An exposed tryptophan and tyrosine, a loop offering backbone hydrogen bonds and a group of aspartates ask a binder to combine nonpolar packing with well-placed polar groups. This site lies on a bacterial nucleotidyltransferase domain-containing protein, and the binder is an antibody Fv. All structures and binding outcomes here are predicted rather than measured.

Target sequence: MLLHSPALNHATPSSEAVETLEEAVRRLVQHLAPERIYLFGSLSRAEATPDSDIDLLVIVSESSLPRHRREALAYQSLWGMTAPIDVIVMTREEFQRGQQVSTSLPSTVIREGILLYERSKNG

Starting Fv: VH: QVQLQESGPGLVKPSQTLSLTCSFSGFSISERRTLVGWIRQPSGKGLEWLAHINYKDYEVYNPSLKSRLTISKDTSKNQVSLKITSVTAADTAVYFCARLLQGRQYFESWGQGTLVTVSS VL: DIQMTQSTSSLSASVGDRVTITCRASQSVGKGLNWYQQKPGKAVKLLIYWASKLYSGVPSRFSGSGSGTDYTLTISSLQQEDFATYFCQQSKSLPVTFGQGTKLEIK

The predicted pose of the binder on its target:
């Protein structure tokens, strides 16, 4: 997680907001071992206000848990943070399947989301 | 005006299931970031958190009681319910519901509580 | 689990006194510490959130301080309506935990 999108720096100008986002990504990577994490919603579109939520999409390779249980675990890993963070957790298959519908969240994230984290293929 | 009110059976026999309902006004459980939770207080003792449910149906339980607890919501009735199975005298308490917002982690608005006594 | 301890269960004071109620966490909770007031037959009221922030509508005689593991709630000039039980609560981690309470009684 050494690379951060330059667009993220322009989309979330406050250093406190960037630090919050980095901490959230760190916790999610540690607890969910994701392939990718995207930022979406108002922050990804440079439409954020001071009361805007941070919206994250976490993509995991696979999971034996139903979606709502995966998302509850993500919520628990972020407990104690003082910023409003919403997390959606999809498997790779769910994300790929959703891209077949142009108005779906996966399709929206591909169009306008900001990649915050991608698991390295090189060890 | 946010208001919450608990309702429950008053008296429950041991081994039965205790059912509680939190009815509220001034907000909807479907509103973004909204959570409603349950806290109880045995007589003369401290507060014990039991469970939360949020606007996306994420349920979080106190691990010490998780096997006996079920929290649920009915958005159309503006209600959140808690069930506790296999009750004993240790479950005798005043039960509160309370509202909080994700990212704030403090209980902003509380009901007045409802006493439940577990007695043969 | 983070245990919250209020070592004083009961405290006697007079109207006009400066009162301090303490709360200790078993591990650091940073800013994740809140204070509540409980009176018989009434809804619990939030007083202080994030260690030191005064909740809207709460009188300015209430203040919170502390960091790490040691926290205090201070009432600068006690009023008749302040006789109640006071609880701390940590918001750093799950499960949510509360202190045992400190009952403030009229002397």
């Amino acid at each position: 997680m050494l690379l951060h999108s330059p667009a993220l720096n322009h989309a979330t100008p406050s250093s406190e907001a960037v630090e919050t986002l980095e901490e959230a990504v760190r916790r999610l990577v540690q607890h969910l071992a994701p392939e990718r994490i995207y930022l979406f919603g108002s922050l990804s579109r440079a439409e954020a206000t001071p009361d805007s939520d941070i919206d994250l999409l976490v993509i995991v390779s696979e999971s034996s848990l139903p979606r709502h249980r995966r998302e509850a675990l993500a919520y628990q890993s972020l407990w104690g943070m003082t910023a409003p963070i919403d997390v959606i957790v999809m498997t790779r298959e769910e994300f790929q399947r959703g891209q077949q519908v142009s108005t779906s969240l996966p399709s929206t994230v591909i169009r306008e989301g900001i990649l915050l984290y991608e698991r390295s293929k090189n060890g | 005006q946010v208001q919450l009110q608990e309702s429950g059976p008053g008296l429950v026999k041991p081994s039965q299931t205790l059912s509680l309902t939190c009815s509220f006004s001034g907000f909807s459980i479907s509103e973004r970031r909204t959570l409603v939770g349950w806290i109880r207080q045995p007589s003369g003792k401290g507060l014990e958190w039991l469970a939360h449910i949020n606007y996306k149906d994420y349920e979080v339980y106190n691990p010490s009681l998780k096997s006996r607890l079920t929290i649920s919501k009915d958005t159309s009735k503006n209600q959140v319910s808690l069930k506790i199975t296999s009750v004993t005298a240790a479950d005798t308490a005043v039960y509160f519901c309370a509202r909080l917002l994700q990212g704030r982690q403090y209980f902003e608005s509380w009901g007045q509580g409802t006493l439940v006594t577990v007695s043969s | 689990d983070i245990q919250m301890t209020q070592s004083t269960s009961s405290l006697s004071a007079s109207v006009g006194d400066r009162v301090t109620i303490t709360c200790r966490a078993s591990q650091s909770v940073g800013k994740g510490l809140n204070w509540y007031q409980q009176k018989p037959g009434k809804a619990v009221k939030l007083l202080i959130y994030w260690a030191s922030k005064l909740y809207s509508g709460v009188p300015s005689r209430f203040s919170g301080s502390g960091s790490g593991t040691d926290y205090t709630l201070t009432i600068s000039s006690l009023q008749q309506e302040d006789f109640a039980t006071y609880f701390c609560q940590q918001s750093k981690s799950l499960p949510v935990t509360f202190g045992q309470g400190t009952k403030l009684e009229i002397k």

Numbering is sequential along each chain, and binder residues are labelled heavy or light. Each design is compared with the parent sequence, the best variant up to that point.

## Design 1: light S93->T

Light S93, in CDR-L3, only grazes target W79. In silico, the S93->T variant's affinity is on par with that of the parent sequence, which is kept. Threonine makes the same marginal contact, so its extra methyl group apparently finds little to cover.

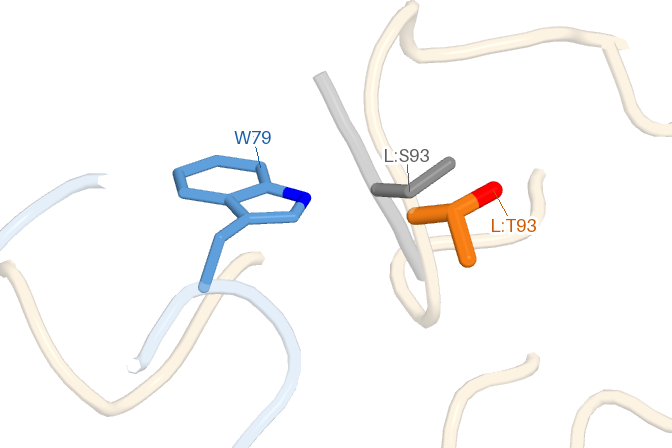
Light S93->T beside target W79, with the old side chain gray, the new one orange and the target blue. Throughout, dashed lines are the polar contacts of just the one model drawn; the text counts only contacts that most of the models share.

## Design 2: heavy G103->M

Heavy G103, in CDR-H3, lightly touches target M81 through P84. Introduced into this binder, G103->M is a predicted setback for binding, and glycine stays. The variant cannot be placed confidently on the target; there may be too little room for a long side chain.

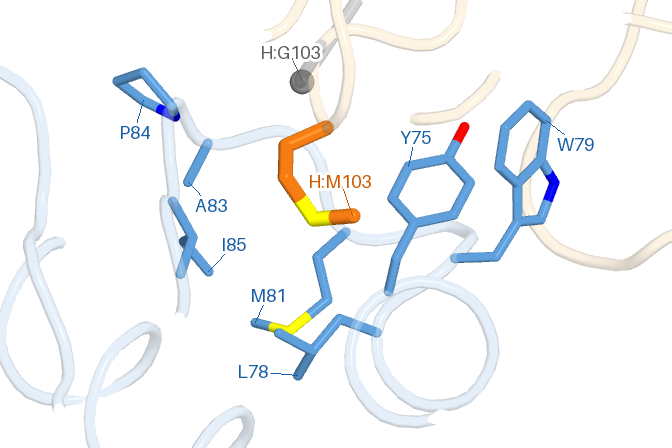
Heavy G103->M with target residues including M81, A83 and P84.

## Design 3: heavy L35->I

Heavy L35, in CDR-H1, rests against target Y75. The binder bearing L35->I is predicted to stick better than the parent sequence and replaces it. Isoleucine only brushes target Y75 and W79. Elsewhere, heavy R33 gains a hydrogen bond to the target D51 backbone, while heavy Y58 loses one to target E71. These mixed changes do not clearly explain the gain.

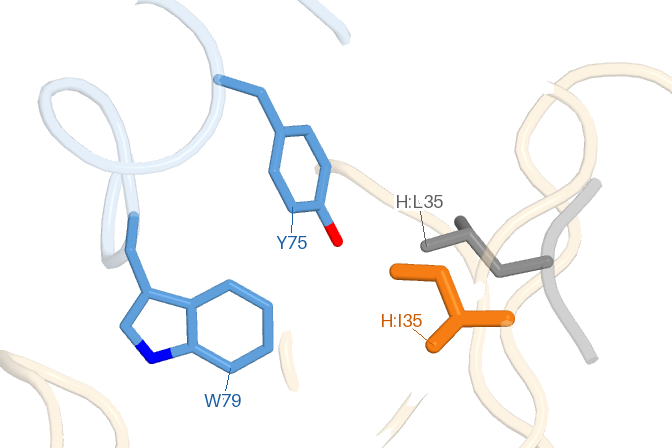
Heavy L35->I with target Y75 and W79.

## Design 4: heavy Q105->N/light G32->N

Heavy Q105 lies against target W79 and G80, while light G32 has no steady partner. Judged against the parent sequence, this variant's modelled hold is firmer, and both swaps carry forward. Heavy N105 hydrogen-bonds to the backbone of target M81, and light N32 to that of target G80. Further hydrogen bonds join light K31 to target T82 and the light S91 backbone to target W79. Short amides seem to suit this loop, though neither swap can be credited alone.

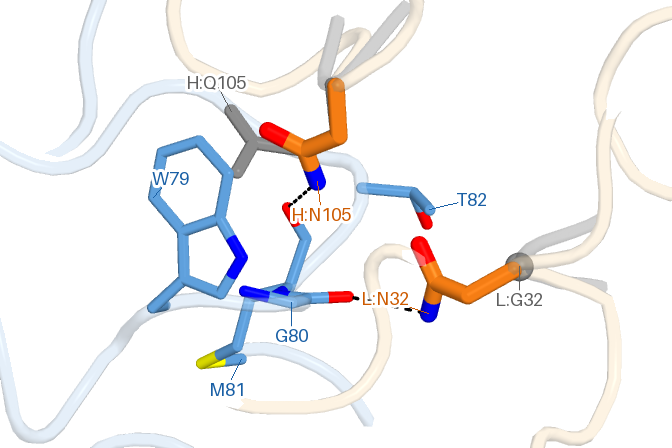
Heavy Q105->N/light G32->N with target W79 through T82.

## Design 5: heavy Q102->M/heavy G103->M

Heavy Q102 contacts target Y75 and hydrogen-bonds to the target I85 backbone, while heavy G103 skims the adjoining loop. In the prediction, the pair seems to diminish affinity sharply, and it is dropped. No reliable bound structure emerges. Methionine cannot replace the amide's hydrogen bond, which may compound the crowding suspected at heavy position 103.

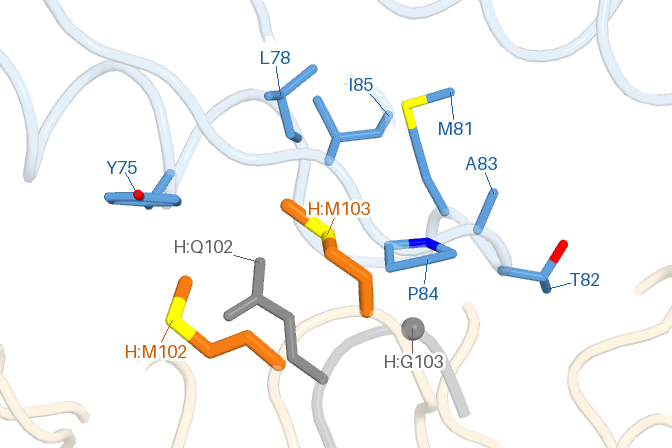
Heavy Q102->M/heavy G103->M with target residues including Y75, P84 and I85.

## Design 6: heavy I35->L/light K31->L

Heavy I35 grazes target Y75 and W79, and light K31 packs against and hydrogen-bonds to target T82. Computed affinity falls far below that of the parent sequence, which stands. The heavy and light leucines make only faint contact with target Y75 and T82, respectively. Undoing the favorable swap of design 3 and removing a hydrogen-bond donor probably both contribute.

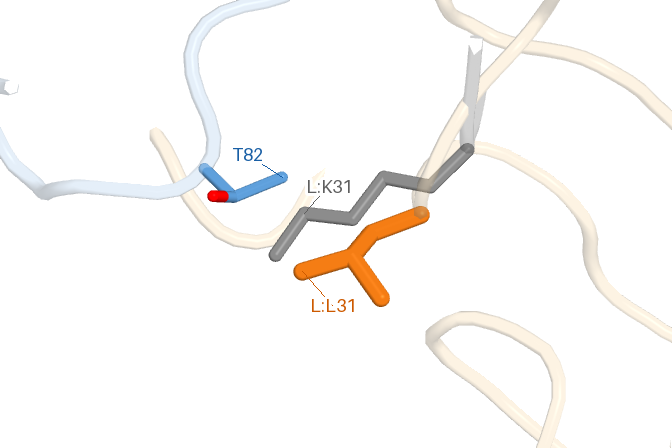
Light K31->L with target T82.

## Design 7: heavy Y58->W/light L94->I

Heavy Y58 lies along the target helix at H68, E71, A72 and Y75, and light L94 covers target Q76 and W79. Together, the swaps are a large predicted setback and are not kept. Tryptophan loses target A72, and isoleucine loses target Q76. Either added bulk or altered branching could spoil the fit.

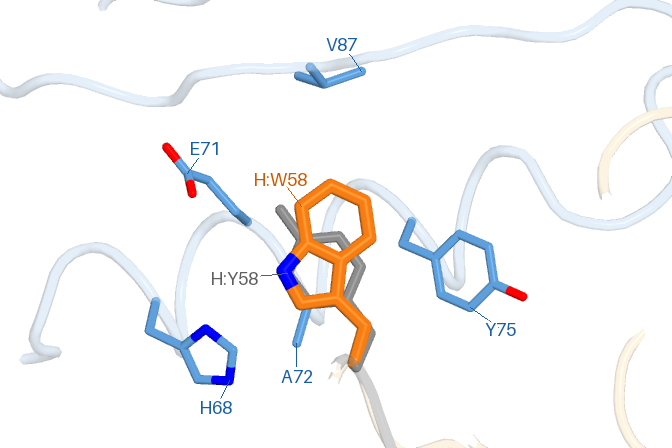
Heavy Y58->W with target H68, E71, A72, Y75 and V87.

## Design 8: heavy G103->S/light S91->R

Heavy G103 borders target M81 through P84, and the light S91 backbone hydrogen-bonds to target W79. The binder bearing both swaps is expected to stick less well than the parent sequence, so neither is adopted. Serine grazes target T82 and P84, and arginine bonds to the target G80 backbone in place of W79. Light K31 and N32 lose their hydrogen bonds, suggesting a disturbed polar network.

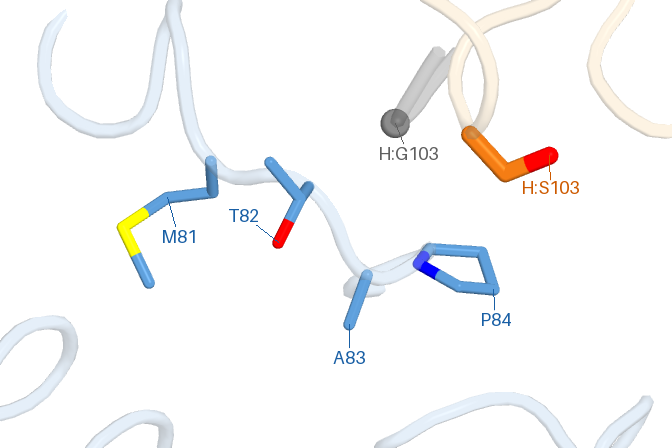
Heavy G103->S with target M81 through P84.

## Design 9: heavy R32->K

Heavy R32 forms salt bridges with target D53 and D86. The variant's predicted hold is neither firmer nor looser, and arginine stays. Lysine preserves both bridges, so charge probably matters more here than shape.

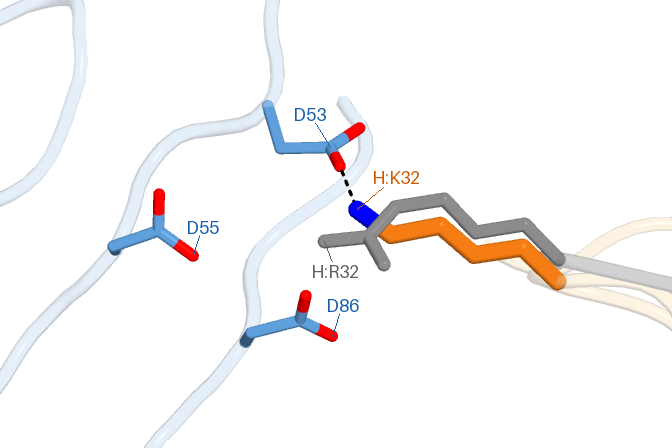
Heavy R32->K with target D53, D55 and D86.

## Design 10: light L94->D

Light L94, in CDR-L3, sits against target Q76 and W79. L94->D seems to diminish modelled affinity greatly and is discarded. Aspartate still meets target W79 but not Q76, and light K31, N32 and W50 lose contacts with the target loop. A carboxylate is costly to remove from water, which likely makes it a poor substitute for leucine here.

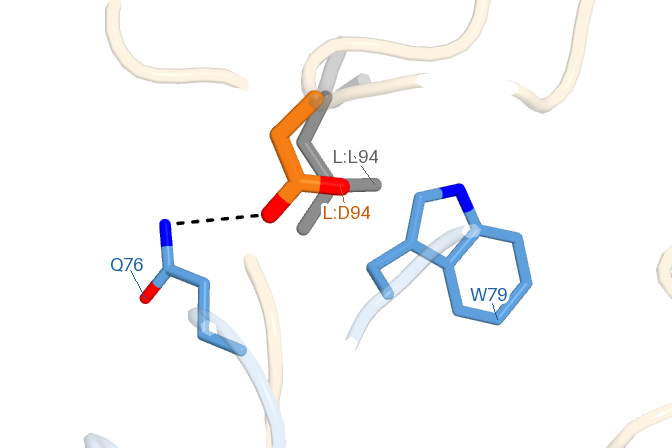
Light L94->D with target Q76 and W79.

## Design 11: heavy Y58->S

Heavy Y58, in CDR-H2, spans the target helix from H68 to Y75. In silico, the Y58->S variant's affinity matches that of the parent sequence, which is retained. Serine contacts only target A72, but heavy I35 and H52 settle against target Y75 and heavy R32 gains a salt bridge to target D55, perhaps compensating. This tolerance hints that the light-chain swap hurt design 7, although tryptophan could also have been too bulky.

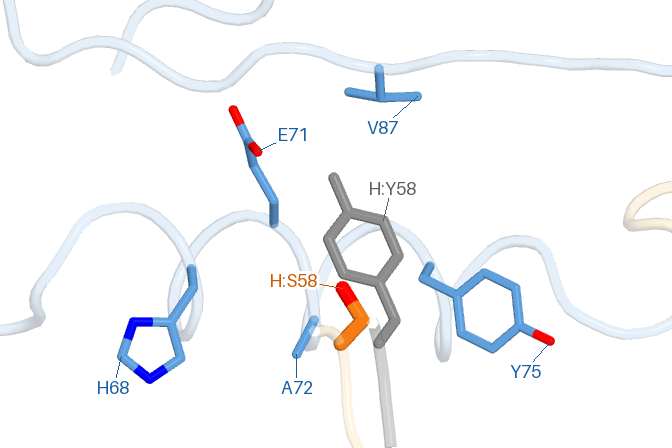
Heavy Y58->S with target H68, E71, A72, Y75 and V87.

## Design 12: light N32->Q/light S91->T

Light N32 packs against and hydrogen-bonds to target G80, while the light S91 backbone bonds to target W79. These swaps are a computed setback for binding and are left behind. Glutamine keeps its hydrogen bond without the packing, and threonine merely brushes target W79 and G80. Light K31 also loses target T82, and heavy R33 its salt bridge to target D53. The loop may leave little room for even modest enlargement.

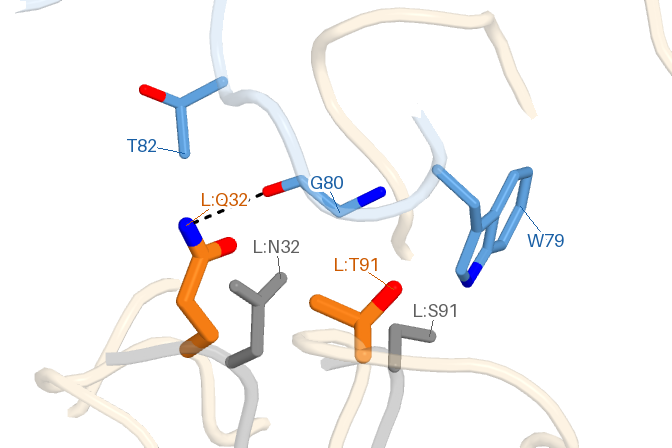
Light N32->Q/light S91->T with target W79, G80 and T82.

## Design 13: heavy N54->T

Heavy N54, in CDR-H2, scarcely reaches target Y75. The binder bearing N54->T is predicted to stick better and becomes the parent sequence. Threonine packs against that tyrosine, plausibly because its methyl group offers the ring more nonpolar surface.

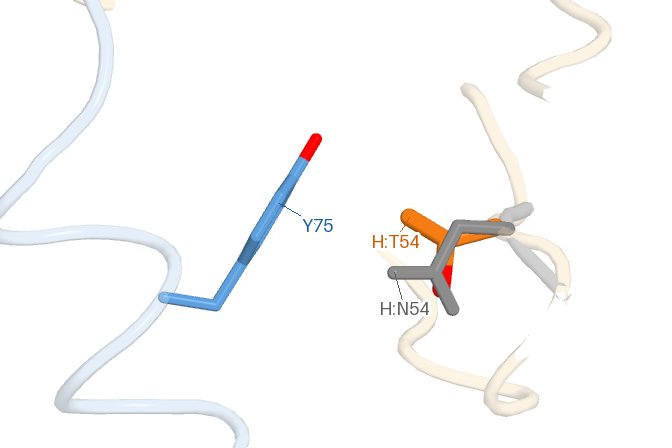
Heavy N54->T with target Y75.

## Design 14: heavy R32->K

In this parent sequence, heavy R32 pairs with target D53 alone. The variant's modelled hold is about as firm as before, and arginine remains. Lysine keeps the salt bridge, again suggesting that either cation serves.

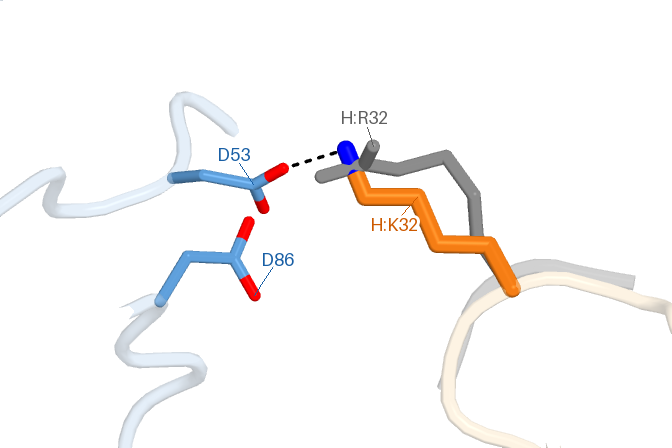
Heavy R32->K with target D53 and D86.

## What the predictions favor

Design 13 is the best overall, with predicted binding far better than that of the starting Fv. It carries heavy L35->I/heavy N54->T/heavy Q105->N/light G32->N.

Final Fv: VH: QVQLQESGPGLVKPSQTLSLTCSFSGFSISERRTIVGWIRQPSGKGLEWLAHITYKDYEVYNPSLKSRLTISKDTSKNQVSLKITSVTAADTAVYFCARLLQGRNYFESWGQGTLVTVSS VL: DIQMTQSTSSLSASVGDRVTITCRASQSVGKNLNWYQQKPGKAVKLLIYWASKLYSGVPSRFSGSGSGTDYTLTISSLQQEDFATYFCQQSKSLPVTFGQGTKLEIK

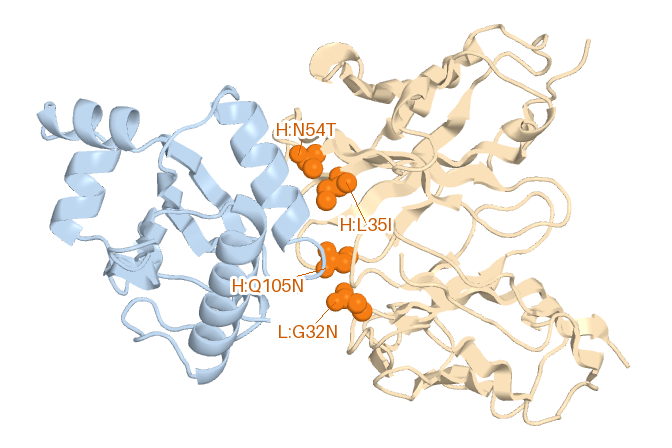
The final complex, with the target pale blue, the binder pale orange and side chains that differ from the start as orange spheres.

The predictions favor close packing around the two target aromatics: heavy T54, V60 and Q102 on target Y75, and heavy H52 with light L94 and V96 on target W79. Nearby, isoleucine is preferred to leucine at heavy position 35. Along the target loop, they favor the short amides of heavy N105 and light N32 as a pair, with a small serine at light position 91. Positive charges at heavy R32, R33 and K56 meet the target aspartates. Heavy position 32 also accepts lysine, and heavy position 58 accepts serine.

They disfavor methionine in place of heavy G103 and aspartate in place of light L94. Less certainly, because the evidence comes from paired swaps, they argue against making heavy Q102 or light K31 nonpolar and against enlarging light N32 or S91.